# Fitting a minibinder to phosphoglycolate phosphatase

This site poses a problem of mixed chemistry: a binder must pair its backbone with target strands, cover nonpolar surfaces and accommodate charged groups nearby. The target is phosphoglycolate phosphatase from a Planctomycetota bacterium, possibly just one domain of it. All structures and binding outcomes here come from a model, and none is measured.

Target sequence: MALELLAGCAAGALSLAPFRGAQTIRRLKVFRAMREEMRGLGRPEEPLEELQYRLPAHAMGMEAQALEALVAEWMHERPLKHLGALHLPGLRPFLAGARAAGARLGVFSDYPPGAKLEALGVRDLVELELAATDAGINAFKPHPAGFRHACEEWGLEPREVLFVGDRDELDGEGARAAGMGLCILTPGAPEVSALGPGGLPDWVLPDLETLAETLGWSAGS

Starting binder: GIAEFRRHFLGIDDDGNPIGDRPPTFLFADNGPRSPFARRIIRRRLPREIRRMRREFRRLIRRVRSPRERRRLRRQFRNFLRALTDFFLN

In silico complex, binder last:
Amino acid sequence: MALELLAGCAAGALSLAPFRGAQTIRRLKVFRAMREEMRGLGRPEEPLEELQYRLPAHAMGMEAQALEALVAEWMHERPLKHLGALHLPGLRPFLAGARAAGARLGVFSDYPPGAKLEALGVRDLVELELAATDAGINAFKPHPAGFRHACEEWGLEPREVLFVGDRDELDGEGARAAGMGLCILTPGAPEVSALGPGGLPDWVLPDLETLAETLGWSAGS
Amino acid sequence: GIAEFRRHFLGIDDDGNPIGDRPPTFLFADNGPRSPFARRIIRRRLPREIRRMRREFRRLIRRVRSPRERRRLRRQFRNFLRALTDFFLN
Repeated sequence: MALELLAGCAAGALSLAPFRGAQTIRRLKVFRAMREEMRGLGRPEEPLEELQYRLPAHAMGMEAQALEALVAEWMHERPLKHLGALHLPGLRPFLAGARAAGARLGVFSDYPPGAKLEALGVRDLVELELAATDAGINAFKPHPAGFRHACEEWGLEPREVLFVGDRDELDGEGARAAGMGLCILTPGAPEVSALGPGGLPDWVLPDLETLAETLGWSAGS
Repeated sequence: GIAEFRRHFLGIDDDGNPIGDRPPTFLFADNGPRSPFARRIIRRRLPREIRRMRREFRRLIRRVRSPRERRRLRRQFRNFLRALTDFFLN
């Protein structure tokens, strides 16, 4: 259910202007492809907040500021308008149920998540918001820096945190490298409730409803 | 298993009683449109959005009097739809 937040962003991008949109889309595709390559940079000395635009802009013969404006409009601002219009009936009940059970909730994203959480109406339930581009992190997933940073902010050992993600090559690799428990949500997958190294959860569940049932909460009420 | 999860992350024993005062802690990913869940929803929604865009385009092109300009706009629209589909499905 939390991962359906991301579908709204994609639906928002479908509102692109048709007459100039093809070139804009191709530029966004190059940006996205180069951002995926940058996952291999580890923790560079240069701020990723700037580097993520400068490198692809150079490759495309664009000004970095112009590319940043395109990305801001088409991948961040426009998708948010459509997220606010989406009805996601299970998401807030799930997160509120977790809070009522005493859970602490955080979000870690490659991009600052605050505006997205606000548009989805769940920001008041999240106490920690982290981005890979935060100065104290400066590393994209699967690098463990952001995962470790969350532990530092909370004053917790990694084994005290369950990471809930949906891309094993990013979330799974990162959480295991940081020494966290792991739950990977995979649409349509059979349930796997295994213990990984050190006796930590290493789970595969099909959706948030199954996770809520595992937690003993009344999902969807 | 589930019992281990309940003890470790919920701080409760097998009977549902609190073991201690430590709250469970969850850190959630936000992976954007490349998430498997996002991709499933995109596949379901994209045809509907394309049909909507085609309807809008047909209305717009009826107001274009030049046959040369209509051909140019149709070509641009086809290119746009191809790029859009590639972006969201690949």

The 90-residue binder has three helices and one strand, which runs between two target strands. Each design adds mutations to the current lead, initially the starting binder.

## The third helix and the loops flanking the strand

Q: How would you characterise the impact of Phe87Val+Phe88Tyr on the bound state?

A: It is predicted to be destabilised. On the binder's third helix, Val87 keeps target Ile25 and Lys29 but loses Leu28 and Arg32, while Tyr88 gives up target Ala10. Valine may be too short to span this surface, though either mutation could be responsible.

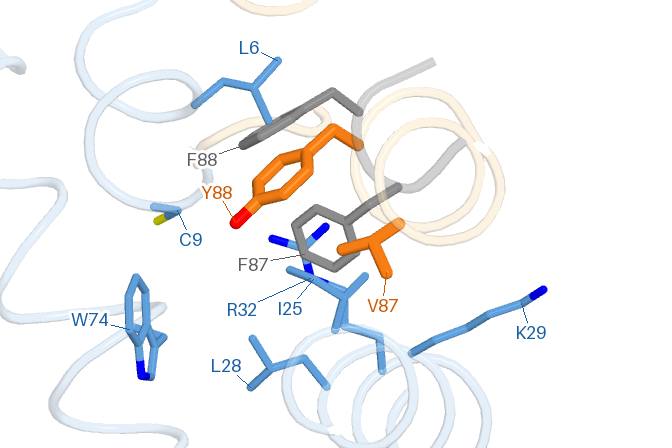
Phe87Val+Phe88Tyr near target Ile25, Leu28, Lys29 and Arg32, with old side chains gray, new ones orange and target residues blue. Only one of the repeated predictions is pictured each time, with dashes for its possible hydrogen bonds; some don't hold up in repeat predictions, and the text doesn't count them.

Q: Could Pro23Glu+Ser35Arg weaken the interaction with the target?

A: Yes, a large weakening is predicted. Binder Glu23 gains a salt bridge to target Arg104, but loop position 35 trades its hydrogen bond to target Asp166 for a positive charge beside target Arg167. The binder shifts. Repulsion, or the loss of proline's rigidity, may outweigh the new bridge.

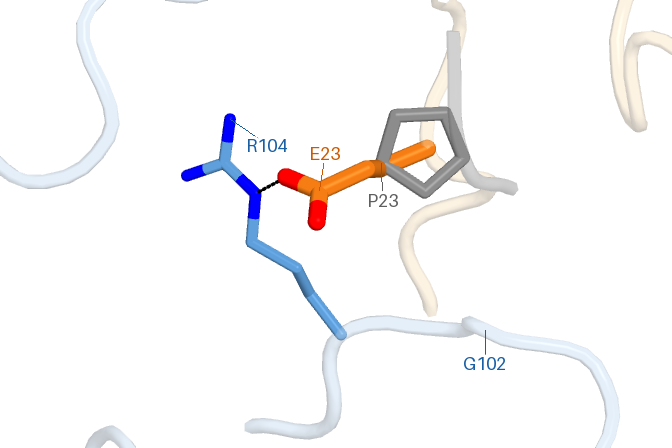
Pro23Glu beside target Gly102 and Arg104.

## The first helix and the strand

Q: How does Phe5Leu+Ser35Thr look for binding?

A: Poor; modelled binding deteriorates. In the first helix, Leu5 keeps target Trp203 but no longer reaches Leu162 or Leu215. Binder Thr35 touches target Asp166 without serine's hydrogen bond, and the binder moves. Either loss could matter.

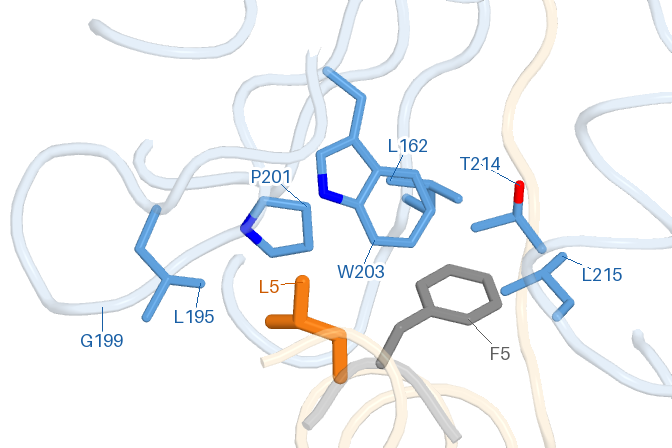
Phe5Leu near target Leu162, Trp203 and Leu215.

Q: Relative to the current lead, would Phe9Tyr+Phe26Gly be expected to raise or lower binding?

A: Lower it, most likely. Binder Tyr9 retains the old contacts. On the strand, Gly26 keeps its backbone hydrogen bonds but abandons target Ala103, Leu105, Leu162 and Leu215. Leaving this nonpolar pocket empty is the likelier cost.

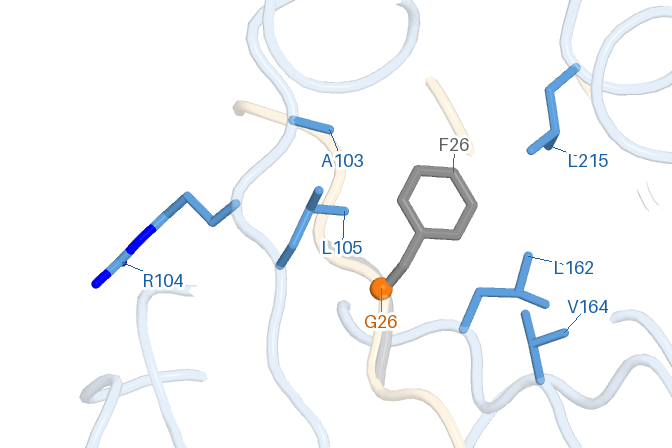
Phe26Gly among target Ala103, Leu105, Leu162 and Leu215.

Q: What does Phe26Tyr+Leu27His do to the bound state?

A: It is strongly destabilised in the model. Binder Tyr26 keeps phenylalanine's contacts, while His27 loses target Val107 and Phe108. Backbone pairing survives at both positions, so the trouble may be the burial of polar groups in oily surroundings.

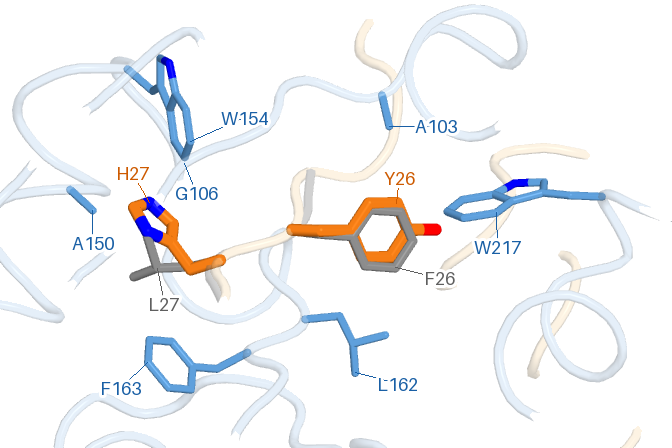
Phe26Tyr+Leu27His near target Ala103, Trp154, Leu162 and Phe163.

## The loops and helical contacts

Q: Could Gly32Tyr+Asn90Glu weaken the interaction?

A: Unlikely; predicted binding stays similar. Both binder positions previously only grazed the target. Tyr32 now rests against target Leu83, Leu86 and Lys116, and Glu90 forms salt bridges with target Lys29 and Arg32. Binder Asp86 loses its own bridge to Lys29, perhaps offsetting the gains.

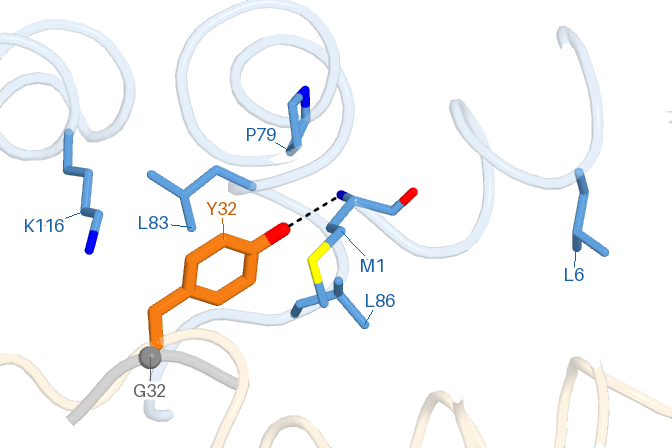
Gly32Tyr near target Leu83, Leu86 and Lys116.

Q: How does Phe5Glu+Phe37Gly look for binding?

A: Unfavorable, with weaker binding predicted. Binder Glu5 leaves the nonpolar patch around target Trp203. In the second helix, Gly37 loses target Asp166, Leu185, Thr186 and Pro187, and the binder shifts. A charge probably suits that patch poorly, and glycine may also loosen the helix.

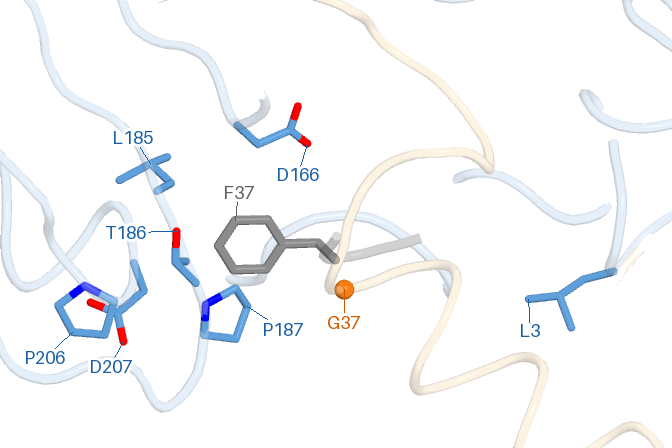
Phe37Gly near target Asp166, Leu185, Thr186 and Pro187.

Q: Would Pro33Val+Met53Phe be expected to raise or lower binding?

A: Neither; it would likely be unchanged. Binder loop position 33, previously without a steady contact, now touches target Met1. In the second helix, Phe53 exchanges target Leu14 for Leu6, Ala7 and Ala10. One nonpolar contact surface seems about as good as the other.

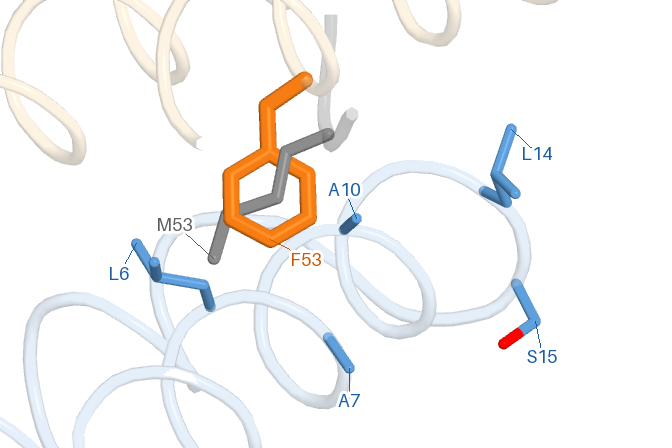
Met53Phe near target Leu6, Ala7, Ala10 and Leu14.

## The strand and the helices around it

Q: How would you characterise the impact of Leu27Thr+Phe28Leu?

A: The bound state is computed to be less stable. Binder Thr27 keeps its backbone bonds and target Phe163 but loses the rest of leucine's pocket, including Phe108, Ala150 and Trp154. Binder Leu28 swaps target Phe94 for Leu95. As with histidine, a polar residue at 27 is the likelier cause.

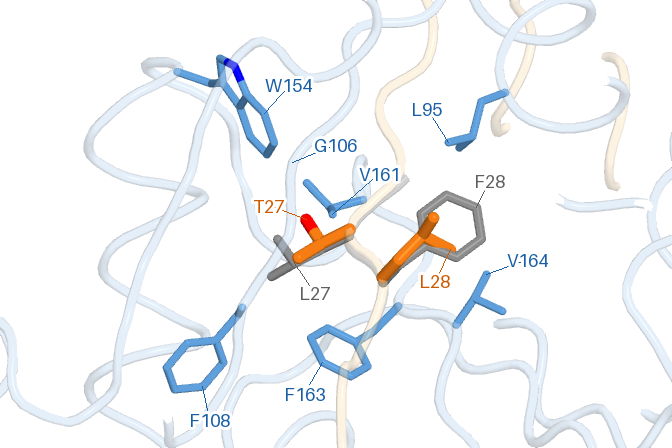
Leu27Thr+Phe28Leu near target Leu95, Phe108, Trp154 and Phe163.

Q: Could Phe37Ala+Phe87Tyr weaken the interaction?

A: Probably not; it is predicted to hold about level. Binder Ala37 only brushes target Pro187, and binder Ser35 loses its hydrogen bond. Tyr87 keeps all the old ring's contacts and adds target Leu5. Either these changes cancel or neither matters much.

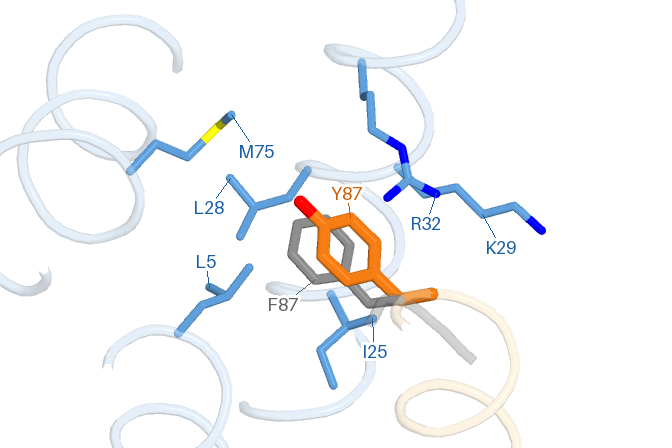
Phe87Tyr near target Leu5, Ile25, Leu28, Lys29 and Arg32.

Q: How does Phe80Ala+Phe87His look for binding?

A: Poor; computed binding declines. Binder Phe80 covered target Leu16, Pro18, Gly21 and Ile25, whereas alanine scarcely reaches Ile25. His87 hydrogen-bonds to target Arg32 but loses Leu28. The third helix seems to need broad nonpolar coverage.

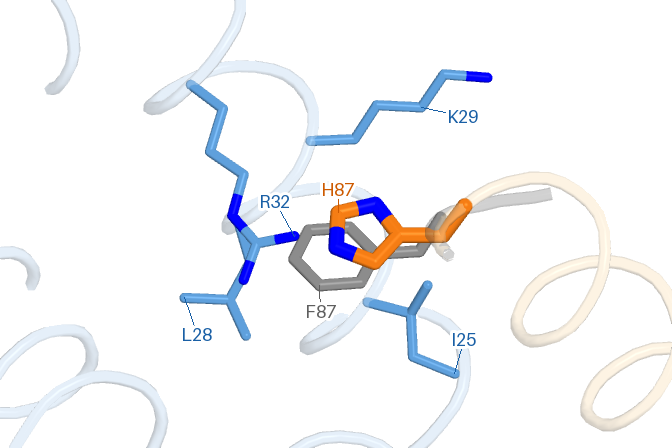
Phe87His near target Ile25, Leu28, Lys29 and Arg32.

Q: Would Phe26Gln+Phe77Leu be expected to raise or lower binding?

A: Lower it sharply, the model suggests. Binder position 77 hardly meets target Pro18 before or after. Gln26 leaves the nonpolar pocket and touches target Trp217, the binder shifts, and its Pro24 loses a backbone bond to target Arg104. The polar amide at 26 is the probable cause.

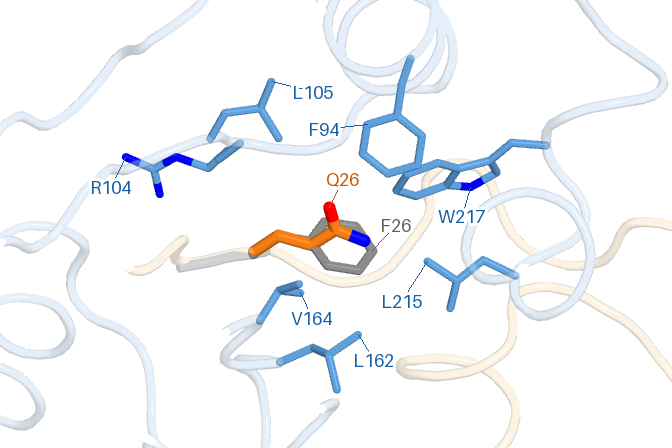
Phe26Gln near target Leu105, Leu162, Leu215 and Trp217.

Q: What is the impact of Arg34Glu+Ala83Gly on the bound state?

A: It is essentially unaltered in the prediction. Binder Glu34 replaces a like-charge encounter with target Arg32 by a salt bridge, while Gly83 largely withdraws from target Ala22 and Ile25. The bridge may be worth little, or the lost packing may cancel it.

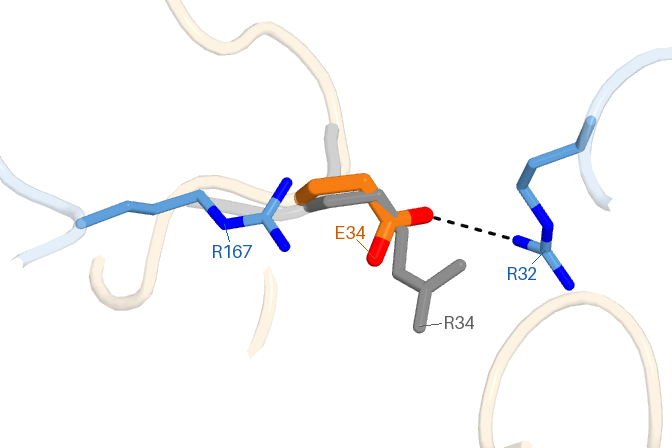
Arg34Glu near target Arg32 and Arg167.

Q: Could Phe28Val+Phe87Tyr weaken the interaction?

A: Unlikely; it is predicted to strengthen it, and this design becomes the current lead. Binder Tyr87 again adds target Leu5. Val28 loses target Phe94 and Val164 but keeps its backbone bonds. Valine favors strands, which may help, but the contacts do not settle which mutation earns the gain.

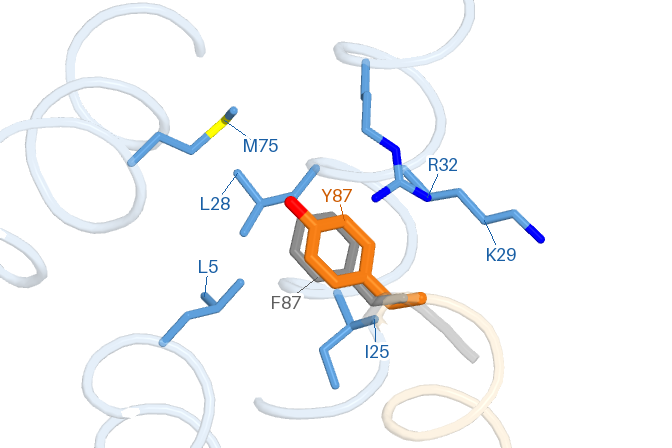
Phe87Tyr beside target Leu5, Ile25, Leu28 and Arg32.

Q: How does Met53Trp+Phe80Gln look for binding?

A: Poor; predicted binding falls below the new lead's. Binder Trp53 keeps target Ala10 but loses Leu6. Gln80 trades packing against target Cys9, Gly21, Ala22 and Ile25 for a hydrogen bond to the Ala13 backbone. As with alanine, losing the ring at 80 probably hurts.

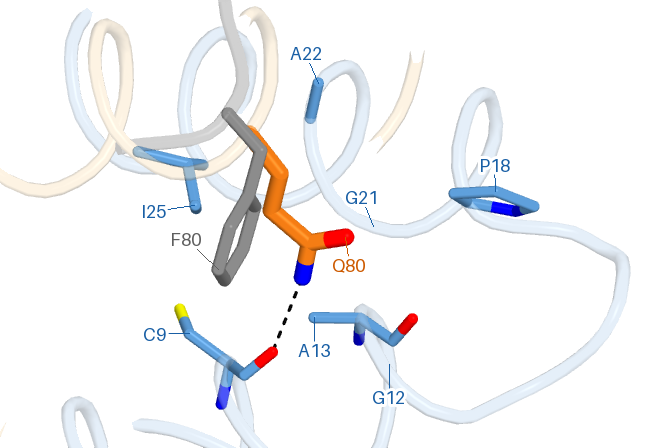
Phe80Gln near target Cys9, Ala13, Gly21 and Ile25.

Q: Would Arg6Ile+Phe26Val be expected to raise or lower binding?

A: Raise it, most likely, and both mutations are kept. Binder Arg6 only skimmed the target, whereas Ile6 settles against target Leu162, Pro201 and Trp203, and binder Phe5 moves over to target Leu195. Val26 gives up most of the ring's contacts but keeps its backbone bonds and touches target Val164 and Trp217. Unlike glycine or glutamine, it offers a nonpolar, strand-favoring side chain. The two mutations may work together.

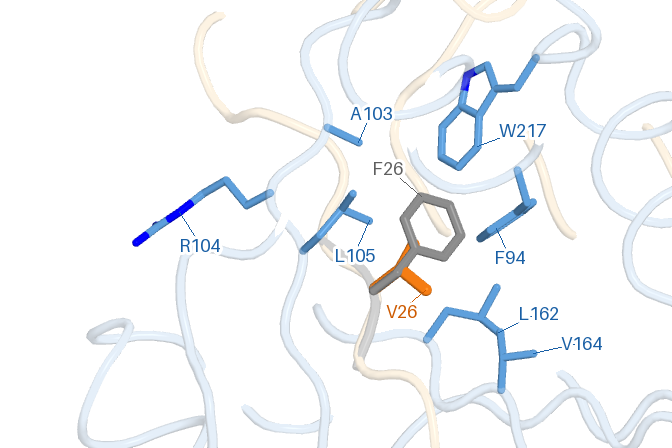
Phe26Val near target Leu105, Leu162, Val164 and Trp217.

## What this target wants

The best design carries Arg6Ile+Phe26Val+Phe28Val+Phe87Tyr. It is predicted to bind far better than the start, with a confidently modelled interface.

Final binder: GIAEFIRHFLGIDDDGNPIGDRPPTVLVADNGPRSPFARRIIRRRLPREIRRMRREFRRLIRRVRSPRERRRLRRQFRNFLRALTDYFLN

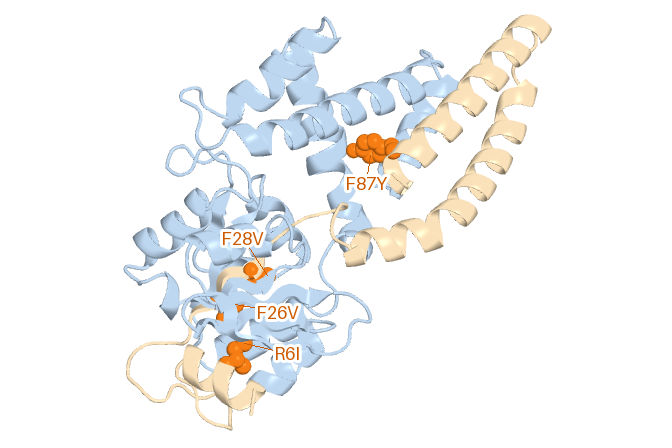
The final complex, with the target pale blue, the binder pale orange and side chains that differ from the start as orange spheres.

The predictions favor a binder strand that pairs with target Arg104, Gly106 and Phe108 on one side and Leu162 and Val164 on the other. Keep leucine at binder position 27. Valine suits 26 and 28 in the combinations tried, so the largest side chain is not always preferred.

On the binder's helices, they favor Phe5 and Ile6 over the patch around target Pro201, and Phe80 and Tyr87 around target Ile25. Designs that keep Ser35 beside target Asp166 fare better than those replacing it.

Avoid polar side chains at binder positions 26 and 27, glycine at 26, smaller or polar residues at 5, 80 and 87, and probably a positive charge at 35. Designs with added salt bridges show no predicted gain. Because every mutation comes paired with another, these preferences for individual positions remain inferences.